The target is the photosystem II reaction center Psb28 protein of Cyanidioschyzon merolae.

Target sequence: MASIQFIQGVDEDIIPTVRLTRSRDGQTGTAVFRFVQPKLLQQQGEITGMYMIDEEGEIVTREVQAKFVNGQPQIIEALYVMKNAQAWERFMRFMNRYAEAKGLSFQRS

Starting antibody Fv, numbered sequentially along each chain: VH: QVQLVQSGAEVKKPGASVKVSCKASGYTFTDFYIHWVRQAPGQGLEWMGRINPPSGSAKYAPRLQDRVTMTRDTSTSTVYMELSSLRSEDTAVYYCAREAMFGFDYWGQGTTVTVSS VL: DVVMTQSPLSLPVTLGQPASISCKSSQSLLDSNGLLLLNWFQQRPGQSPRRLIYWGSERASGVPDRFSGSGSGTDFTLKISRVEAEDVGVYYCMQDLEDPYTFGQGTRLEIK

Predicted structure:
Amino acid sequence: MASIQFIQGVDEDIIPTVRLTRSRDGQTGTAVFRFVQPKLLQQQGEITGMYMIDEEGEIVTREVQAKFVNGQPQIIEALYVMKNAQAWERFMRFMNRYAEAKGLSFQRS
Amino acid sequence: QVQLVQSGAEVKKPGASVKVSCKASGYTFTDFYIHWVRQAPGQGLEWMGRINPPSGSAKYAPRLQDRVTMTRDTSTSTVYMELSSLRSEDTAVYYCAREAMFGFDYWGQGTTVTVSS
Amino acid sequence: DVVMTQSPLSLPVTLGQPASISCKSSQSLLDSNGLLLLNWFQQRPGQSPRRLIYWGSERASGVPDRFSGSGSGTDFTLKISRVEAEDVGVYYCMQDLEDPYTFGQGTRLEIK
């Protein structure tokens, strides 16, 4: 049900790592997604955003950056900025659905 | 579906050791920490430690660190918890749990370990 | 170690009425990313624990919306807006900010 797409209609099967931050007053937050070797990287010139899709519709960020190693794209990073509590709450509903559907690991530093 | 299936009940004498297994299925085993939590009869929950499956690195609760060892076998997607020098107060139900980004999302069914003379 | 203190330890509730459980930590559970690392679990009789709430107030998937978590820093509350028969069990708060992870003593919810 919940999915992430870089090309509309095509699910990204690589599960990202996600780092979340939230302001002390709960009014803002950020999410940084990191995809290692996503299968659609070879079509880099066509990626204009990251689409987070669930039953409520789409959340879109245009802040997407590819990283290259030896001329080959290896990593996509996406930044989603939540400018209010409503955006945070909507994003967390998506993340809960995505985590249930796909699994999201926790990396301890 | 994500599943954690634990080994069966054990009865042990004081001074012995017990090794409980937790077999994971339905997800990529090496992507998630596995924790062990125990519950003595009629008591609350006590965290015992965790293991990182790809490296095999573990962290133990200080109260138990001298007696507990956690290992894994990535070829069978199984973690193990071994508790040595058993005492009667180690009688408990032992749970494994997967730690996802949003906490302990799946738990094993529990393994009863009874320590009696 | 972070000490987690729950109250009450026993909570008889009439079906359909609200319930409220308090959890207090011996230190702030706010992490460097602004997240409150406080969890609530439900353990029904004879069952394994089940995740209800994470990060102080975020409801886990599949958890009914009659369950809500709130709190800040060191003081946290789990609320059930209308208690149902299947809510019988023991409720635990847990902190995952620092090792060792520590639980409250548990609150036994019973229908009276």
């Amino acid at each position: 049900m919940a999915s992430i797409q870089f090309i509309q209609g095509v699910d990204e099967d690589i599960i990202p790592t996600v780092r979340l931050t939230r302001s002390r007053d709960g009014q803002t937050g950020t999410a940084v997604f990191r995809f290692v070797q996503p299968k659609l990287l070879q079509q880099q010139g066509e990626i204009t955003g990251m689409y987070m899709i669930d039953e409520e519709g789409e959340i879109v960020t245009r802040e997407v950056q590819a990283k290259f190693v030896n001329g080959q794209p290896q990593i996509i990073e996406a930044l989603y900025v939540m400018k209010n509590a409503q955006a945070w709450e909507r994003f967390m509903r998506f993340m809960n659905r995505y985590a249930e559907a796909k699994g999201l690991s926790f990396q301890r530093s | 579906q994500v599943q954690l299936v634990q080994s069966g009940a054990e009865v042990k004498k004081p001074g012995a050791s017990v090794k409980v297994s937790c077999k994971a299925s339905g997800y990529t085993f090496t992507d998630f920490y596995i924790h062990w939590v125990r519950q003595a009869p009629g008591q609350g929950l006590e965290w015992m430690g965790r293991i990182n499956p790809p490296s095999g690195s573990a962290k133990y609760a200080p109260r138990l660190q001298d007696r507990v060892t956690m290992t894994r076998d990535t070829s069978t997607s199984t973690v193990y918890m071994e508790l040595s020098s058993l005492r009667s107060e180690d009688t408990a139900v032992y749970y494994c749990a997967r730690e996802a980004m949003f906490g302990f999302d799946y738990w094993g069914q529990g393994t009863t370990v009874t320590v009696s003379s | 170690d972070v000490v987690m203190t729950q109250s009450p330890l026993s909570l008889p509730v009439t079906l359909g009425q609200p319930a409220s459980i308090s959890c207090k930590s011996s230190q702030s559970l706010l992490d460097s990313n602004g997240l409150l690392l406080l969890n609530w679990f439900q353990q029904r009789p004879g069952q394994s624990p089940r995740r209800l709430i994470y990060w102080g107030s975020e409801r886990a998937s599949g958890v009914p919306d009659r369950f809500s978590g709130s709190g800040s820093g060191t003081d946290f509350t789990l609320k059930i807006s209308r208690v149902e028969a299947e809510d019988v069990g023991v409720y635990y708060c847990m902190q995952d900010l620092e090792d060792p992870y520590t639980f409250g003593q548990g609150t036994r919810l019973e229908i009276k």

All structures and outcomes described here are computed predictions, not measurements.

The first variant combines heavy F32H, heavy M101F and light N33E. In the parent, heavy F32 rests against target G103, L104 and S105, heavy M101 against target V18, L20 and L104, and light N33 against target T21 and R22. This variant is predicted to bind much less tightly. Light E33 gains a salt bridge to target R19, but heavy H32 makes little contact and heavy F101 lacks the methionine's backbone hydrogen bond to target L104. These losses may outweigh the gain, and the parent is retained.

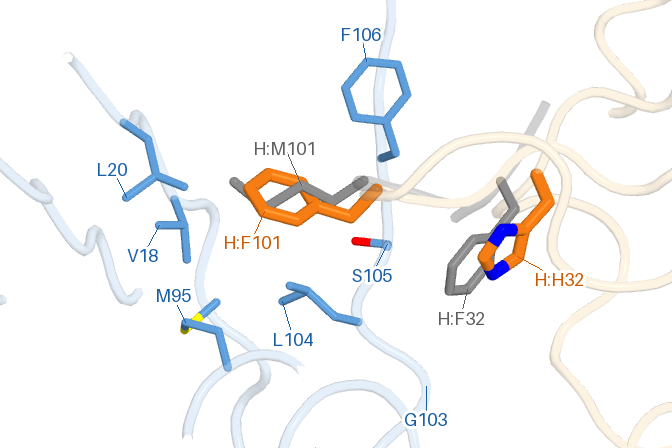
Heavy M101F and F32H near target V18, L20 and G103 to F106, with old side chains gray, new ones orange and target residues blue. Throughout, dashed lines are the polar contacts of just the one model drawn; the text goes by what most predictions agree on, which may be fewer bonds.

Heavy D31S replaces an aspartate that only grazes target S105. With it in place, the binder is expected to bind far worse. No reliable pose emerges, and so slight an original contact does not explain the loss.

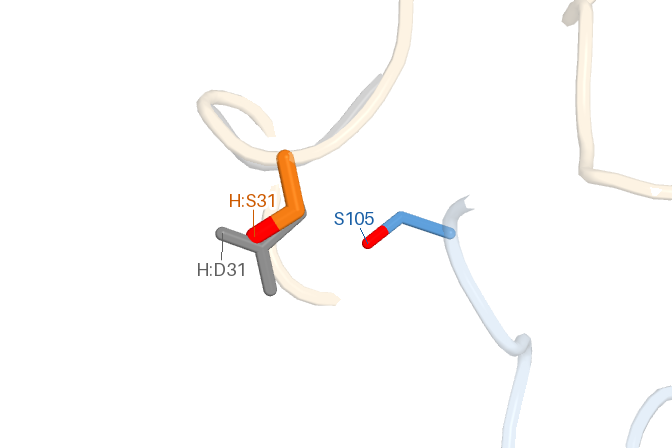
Heavy D31S beside target S105.

Heavy Y33D, heavy F102H and light N33D alter residues that touch, respectively, target R108, the helical target residues M92, M95 and A99, and target T21 and R22. Together they sharply reduce predicted binding, leaving the pose uncertain. A polar histidine may suit the nonpolar helix face poorly, although its effect is not isolated.

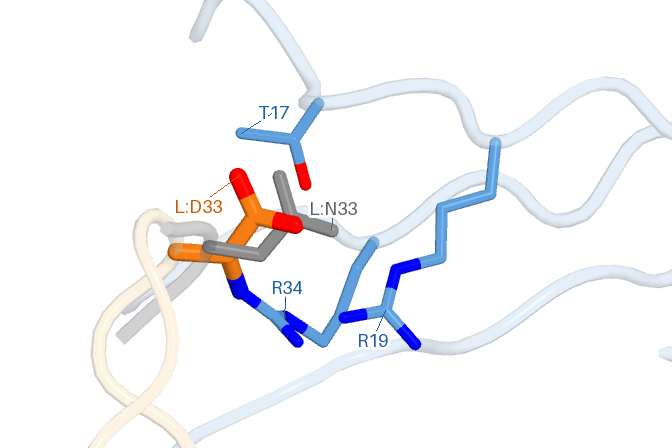
Light N33D near target T17, R19 and R34, with the old binder superposed on the new pose.

Heavy Y33D alone removes the ring lying against target R108. It appears inconsequential for modelled binding and is not kept. Heavy D33 merely brushes target Q107, and heavy E99 loses its salt bridge to target R108. New hydrogen bonds from heavy D31 and N52 to target Q107 may compensate.

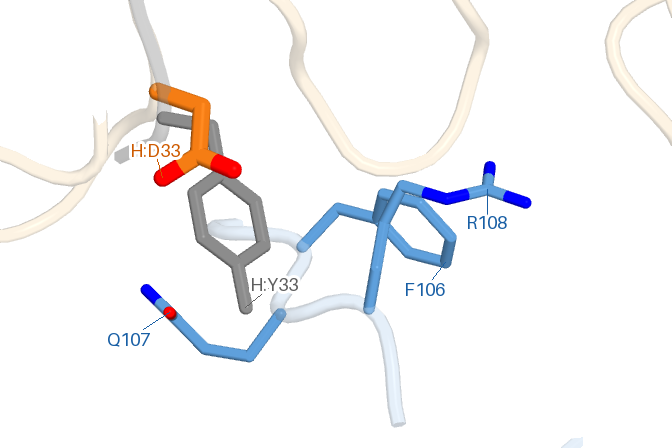
Heavy Y33D beside target F106, Q107 and R108.

Heavy F32H alone changes the ring covering target G103, L104 and S105. The prediction classes it as strongly affinity-reducing. The binder has no dependable placement, suggesting that this parent relies on the phenylalanine's nonpolar packing.

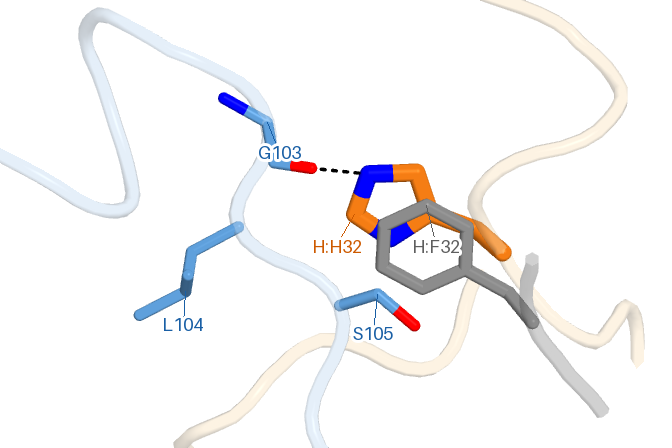
Heavy F32H beside target G103, L104 and S105.

Heavy D31S, F32H and F102L change two residues facing target G103 to S105 and one against target M92, M95 and A99. The computed verdict is marked destabilization, again without a settled pose. Each of the first two substitutions is damaging alone, so little can be inferred about the leucine.

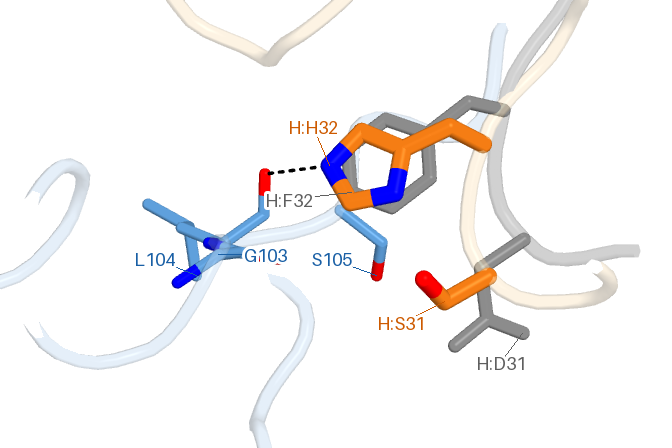
Heavy F32H and D31S beside target G103, L104 and S105.

Light N33D alone replaces an asparagine that touches target T21 and shares a backbone hydrogen bond with target R22. This variant is predicted to bind more tightly and becomes the parent. The aspartate preserves both contacts and adds a salt bridge to target R19, so the likely benefit is complementary charge with almost no change in shape.

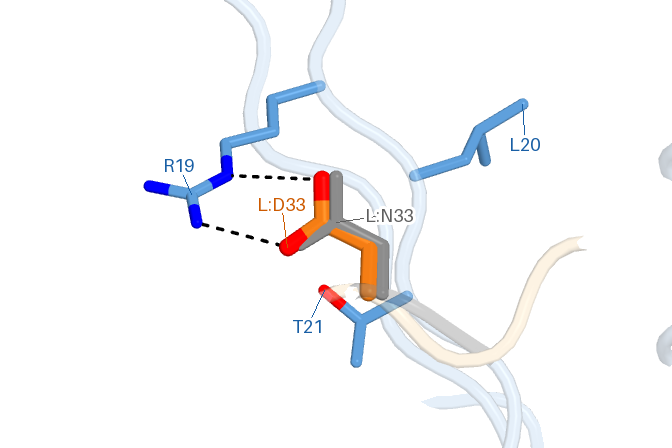
Light N33D beside target R19, L20 and T21.

Light R59N shortens a residue in marginal contact with target N96. The binder is expected to bind about equally well, and the parent stands. Light N59 hydrogen-bonds to target N96 through its backbone, which probably makes the side chain unimportant.

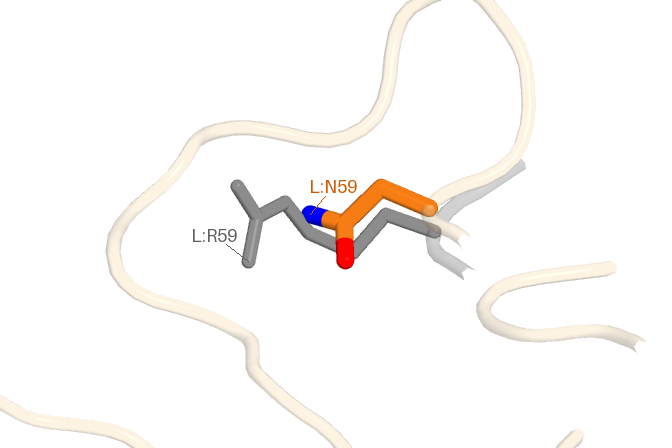
Light R59N, with no target residue near enough to be drawn.

The next variant carries heavy E99Q, light G34Q and light E58K. Heavy E99 pairs with target R108 and light G34 skims target R22, while light E58 forms a salt bridge with target R22 and contacts target W88 and M92. The combination greatly reduces predicted binding. No pose is assured, plausibly because two salt bridges are removed and a lysine is brought near an arginine.

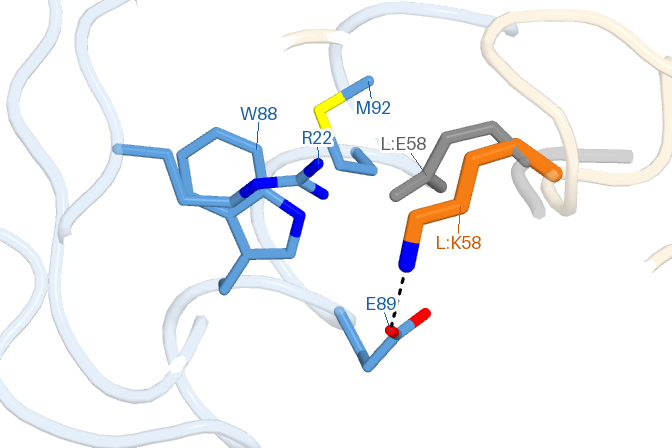
Light E58K among target R22, W88, E89 and M92.

Heavy D31S, F32H and M101P alter the residues along target G103 to S105, including the methionine that also reaches target V18 and L20. In the model, they seem highly unfavorable. Heavy S31 and H32 find hydrogen bonds to target Q107, but heavy P101 touches only target S105 and F106, and heavy F102 leaves target M95 and A99. Proline lacks both reach and a backbone NH, which may explain its lost packing and hydrogen bond at target L104.

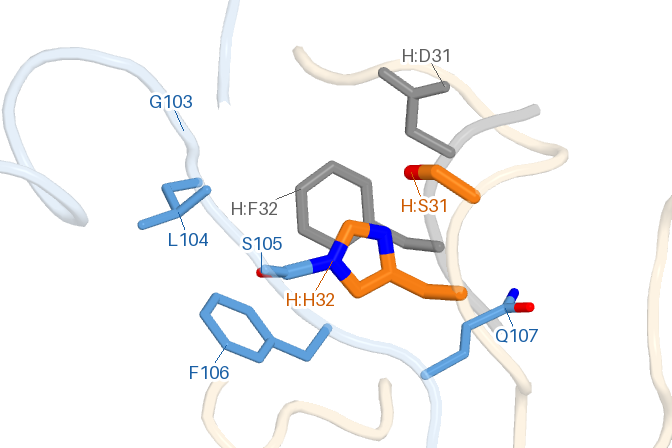
Heavy F32H and D31S along target G103 to Q107.

Heavy F32N, light D33L and light W55Y replace, respectively, the ring over target G103 to S105, the charge partner of target R19, and the indole against target L20 and M92. The set is computed to be strongly affinity-reducing. Without a trustworthy pose the cause is uncertain, though shrinking two aromatic residues while removing a salt bridge could account for it.

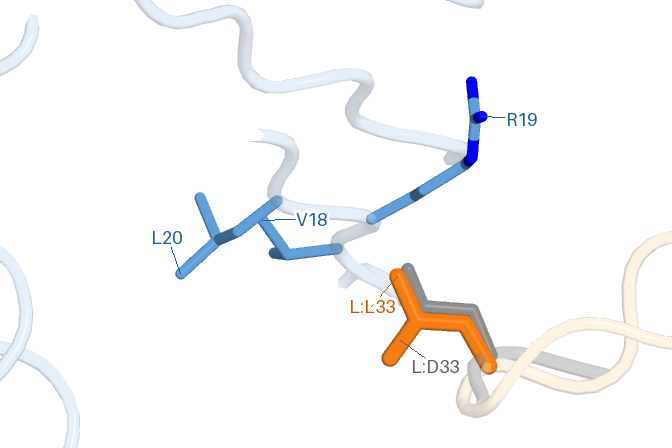
Light D33L near target V18, R19 and L20, with the old binder superposed on the new pose.

Heavy A100G, heavy M101F and light S61Y come next. Heavy A100 lightly touches target L104 to F106, heavy M101 sits against target V18, L20 and L104, and light S61 hydrogen-bonds to target E100. The predicted verdict is stabilization, and all three pass into the parent. Heavy F101 keeps the methionine's contacts, this time including the backbone hydrogen bond, and adds target S105, while light Y61 lies against target R97 and E100. The rings probably bury more surface, and glycine may help the loop accommodate phenylalanine, but the contributions cannot be separated.

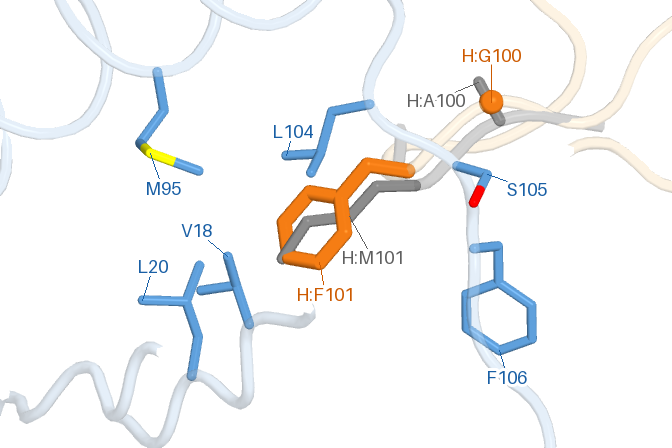
Heavy M101F and A100G among target V18, L20, M95 and L104 to F106.

Heavy F32H, light D33N and light E58Y change the ring over target G103 to S105 and the acids paired with target R19 and R22. This variant is predicted to bind slightly more tightly and becomes the parent. Both salt bridges disappear, but light Y58 hydrogen-bonds to target R22, W88 and E89 and lies against target E89 and M92. Heavy H32 now hydrogen-bonds to the backbone of target G103. The tyrosine's network may offset the losses, and the histidine's effect seems to depend on its surroundings.

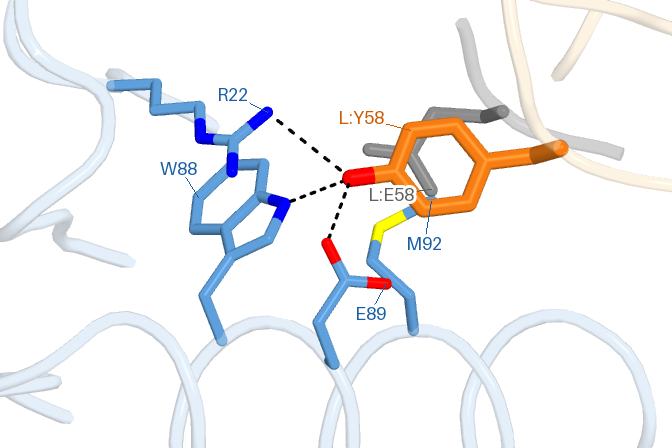
Light E58Y among target R22, W88, E89 and M92.

Heavy Y33D, heavy F101Q and light Y101F alter two tyrosines contacting target R108 and the ring now set among target V18, L20, M95 and L104 to F106. They slightly reduce modelled binding and are not kept. Heavy Q101 retains only target L104 and F106, heavy D33 makes glancing contacts, and light F101 trades a hydrogen bond to target R108 for packing. Lost hydrophobic burial is the likely cost, perhaps softened by new hydrogen bonds from heavy T30 and D31.

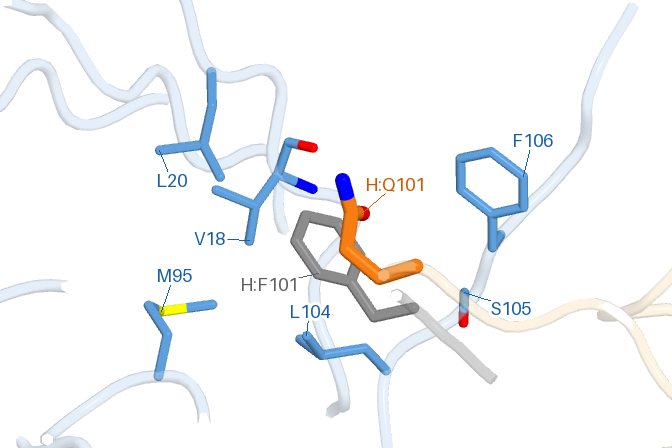
Heavy F101Q among target V18, L20, M95 and L104 to F106.

Another variant joins heavy F102L, heavy D105N and light Y61S. Heavy F102 covers target M92, M95, N96 and A99, heavy D105 has no stable contact, and light Y61 meets target R97 and E100. In the prediction, the combination seems very unfavorable. Heavy L102 loses both methionines, light S61 loses target R97, and heavy N105 only grazes target E100, whose hydrogen bond to heavy Y106 disappears. Thinner coverage of the helix is the probable cause.

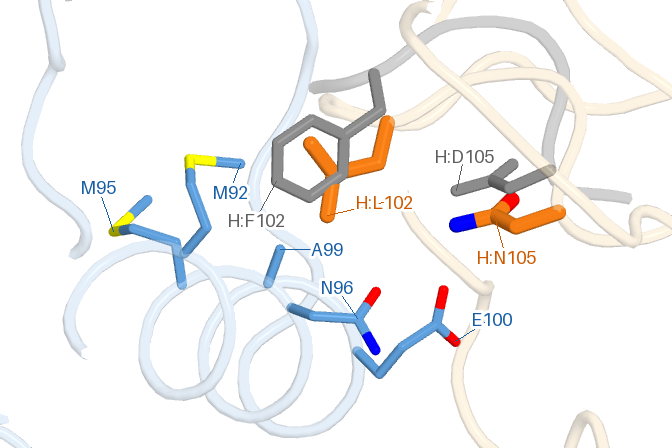
Heavy F102L and D105N along target M92, M95, N96, A99 and E100.

Heavy D31S, heavy F101H and light Y61S change a residue whose backbone bonds to target S105, the ring reaching target V18, L20 and M95, and the ring against target R97 and E100. The set is predicted to be strongly affinity-reducing and is discarded. No pose is well defined. Histidine may fit the hydrophobic patch poorly, but heavy D31S, damaging alone in the starting design, could also be responsible.

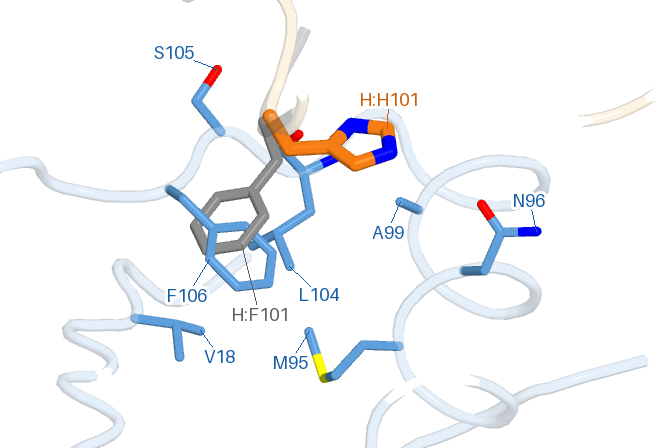
Heavy F101H among target V18, M95, N96, A99 and L104 to F106.

The best design carries heavy F32H, A100G and M101F with light E58Y and S61Y, while light position 33 has returned to asparagine. It is predicted to bind far better than the starting design, with a confidently modelled interface.

Final sequence: VH: QVQLVQSGAEVKKPGASVKVSCKASGYTFTDHYIHWVRQAPGQGLEWMGRINPPSGSAKYAPRLQDRVTMTRDTSTSTVYMELSSLRSEDTAVYYCAREGFFGFDYWGQGTTVTVSS VL: DVVMTQSPLSLPVTLGQPASISCKSSQSLLDSNGLLLLNWFQQRPGQSPRRLIYWGSYRAYGVPDRFSGSGSGTDFTLKISRVEAEDVGVYYCMQDLEDPYTFGQGTRLEIK

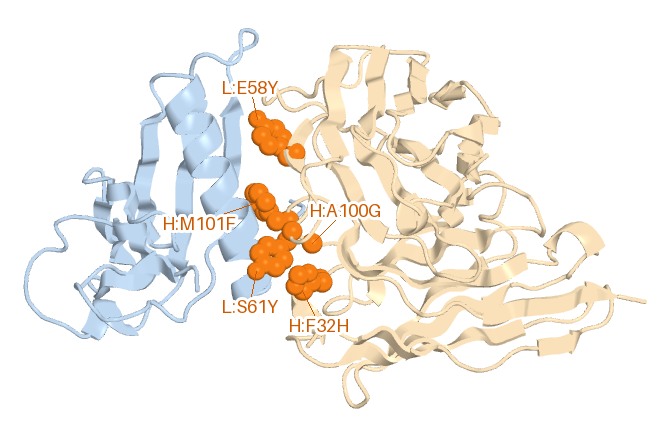
The whole final complex, with the target pale blue, the binder pale orange and side chains that differ from the start as orange spheres.

The predictions favor an aromatic core, in which heavy F101, heavy F102 and light W55 cover target V18, L20, M92, M95, A99 and L104, with a backbone hydrogen bond from heavy F101 to target L104. Around it they favor side chains that can both pack and meet polar groups: light Y58 near target R22, W88 and E89, and light Y61 over target R97 and E100. These preferences rest on combined substitutions. The one isolated gain is aspartate at light position 33, opposite target R19, although the best design does without it. Target R108 is held by heavy Y33, heavy E99 and light Y101, but tolerates some rearrangement.

The same predictions argue against smaller or more polar residues in the core, proline at heavy position 101, serine at heavy position 31 and, less certainly, positive charge facing target R22. At heavy position 32 they support a ring against target G103 to S105, with histidine acceptable only in some backgrounds.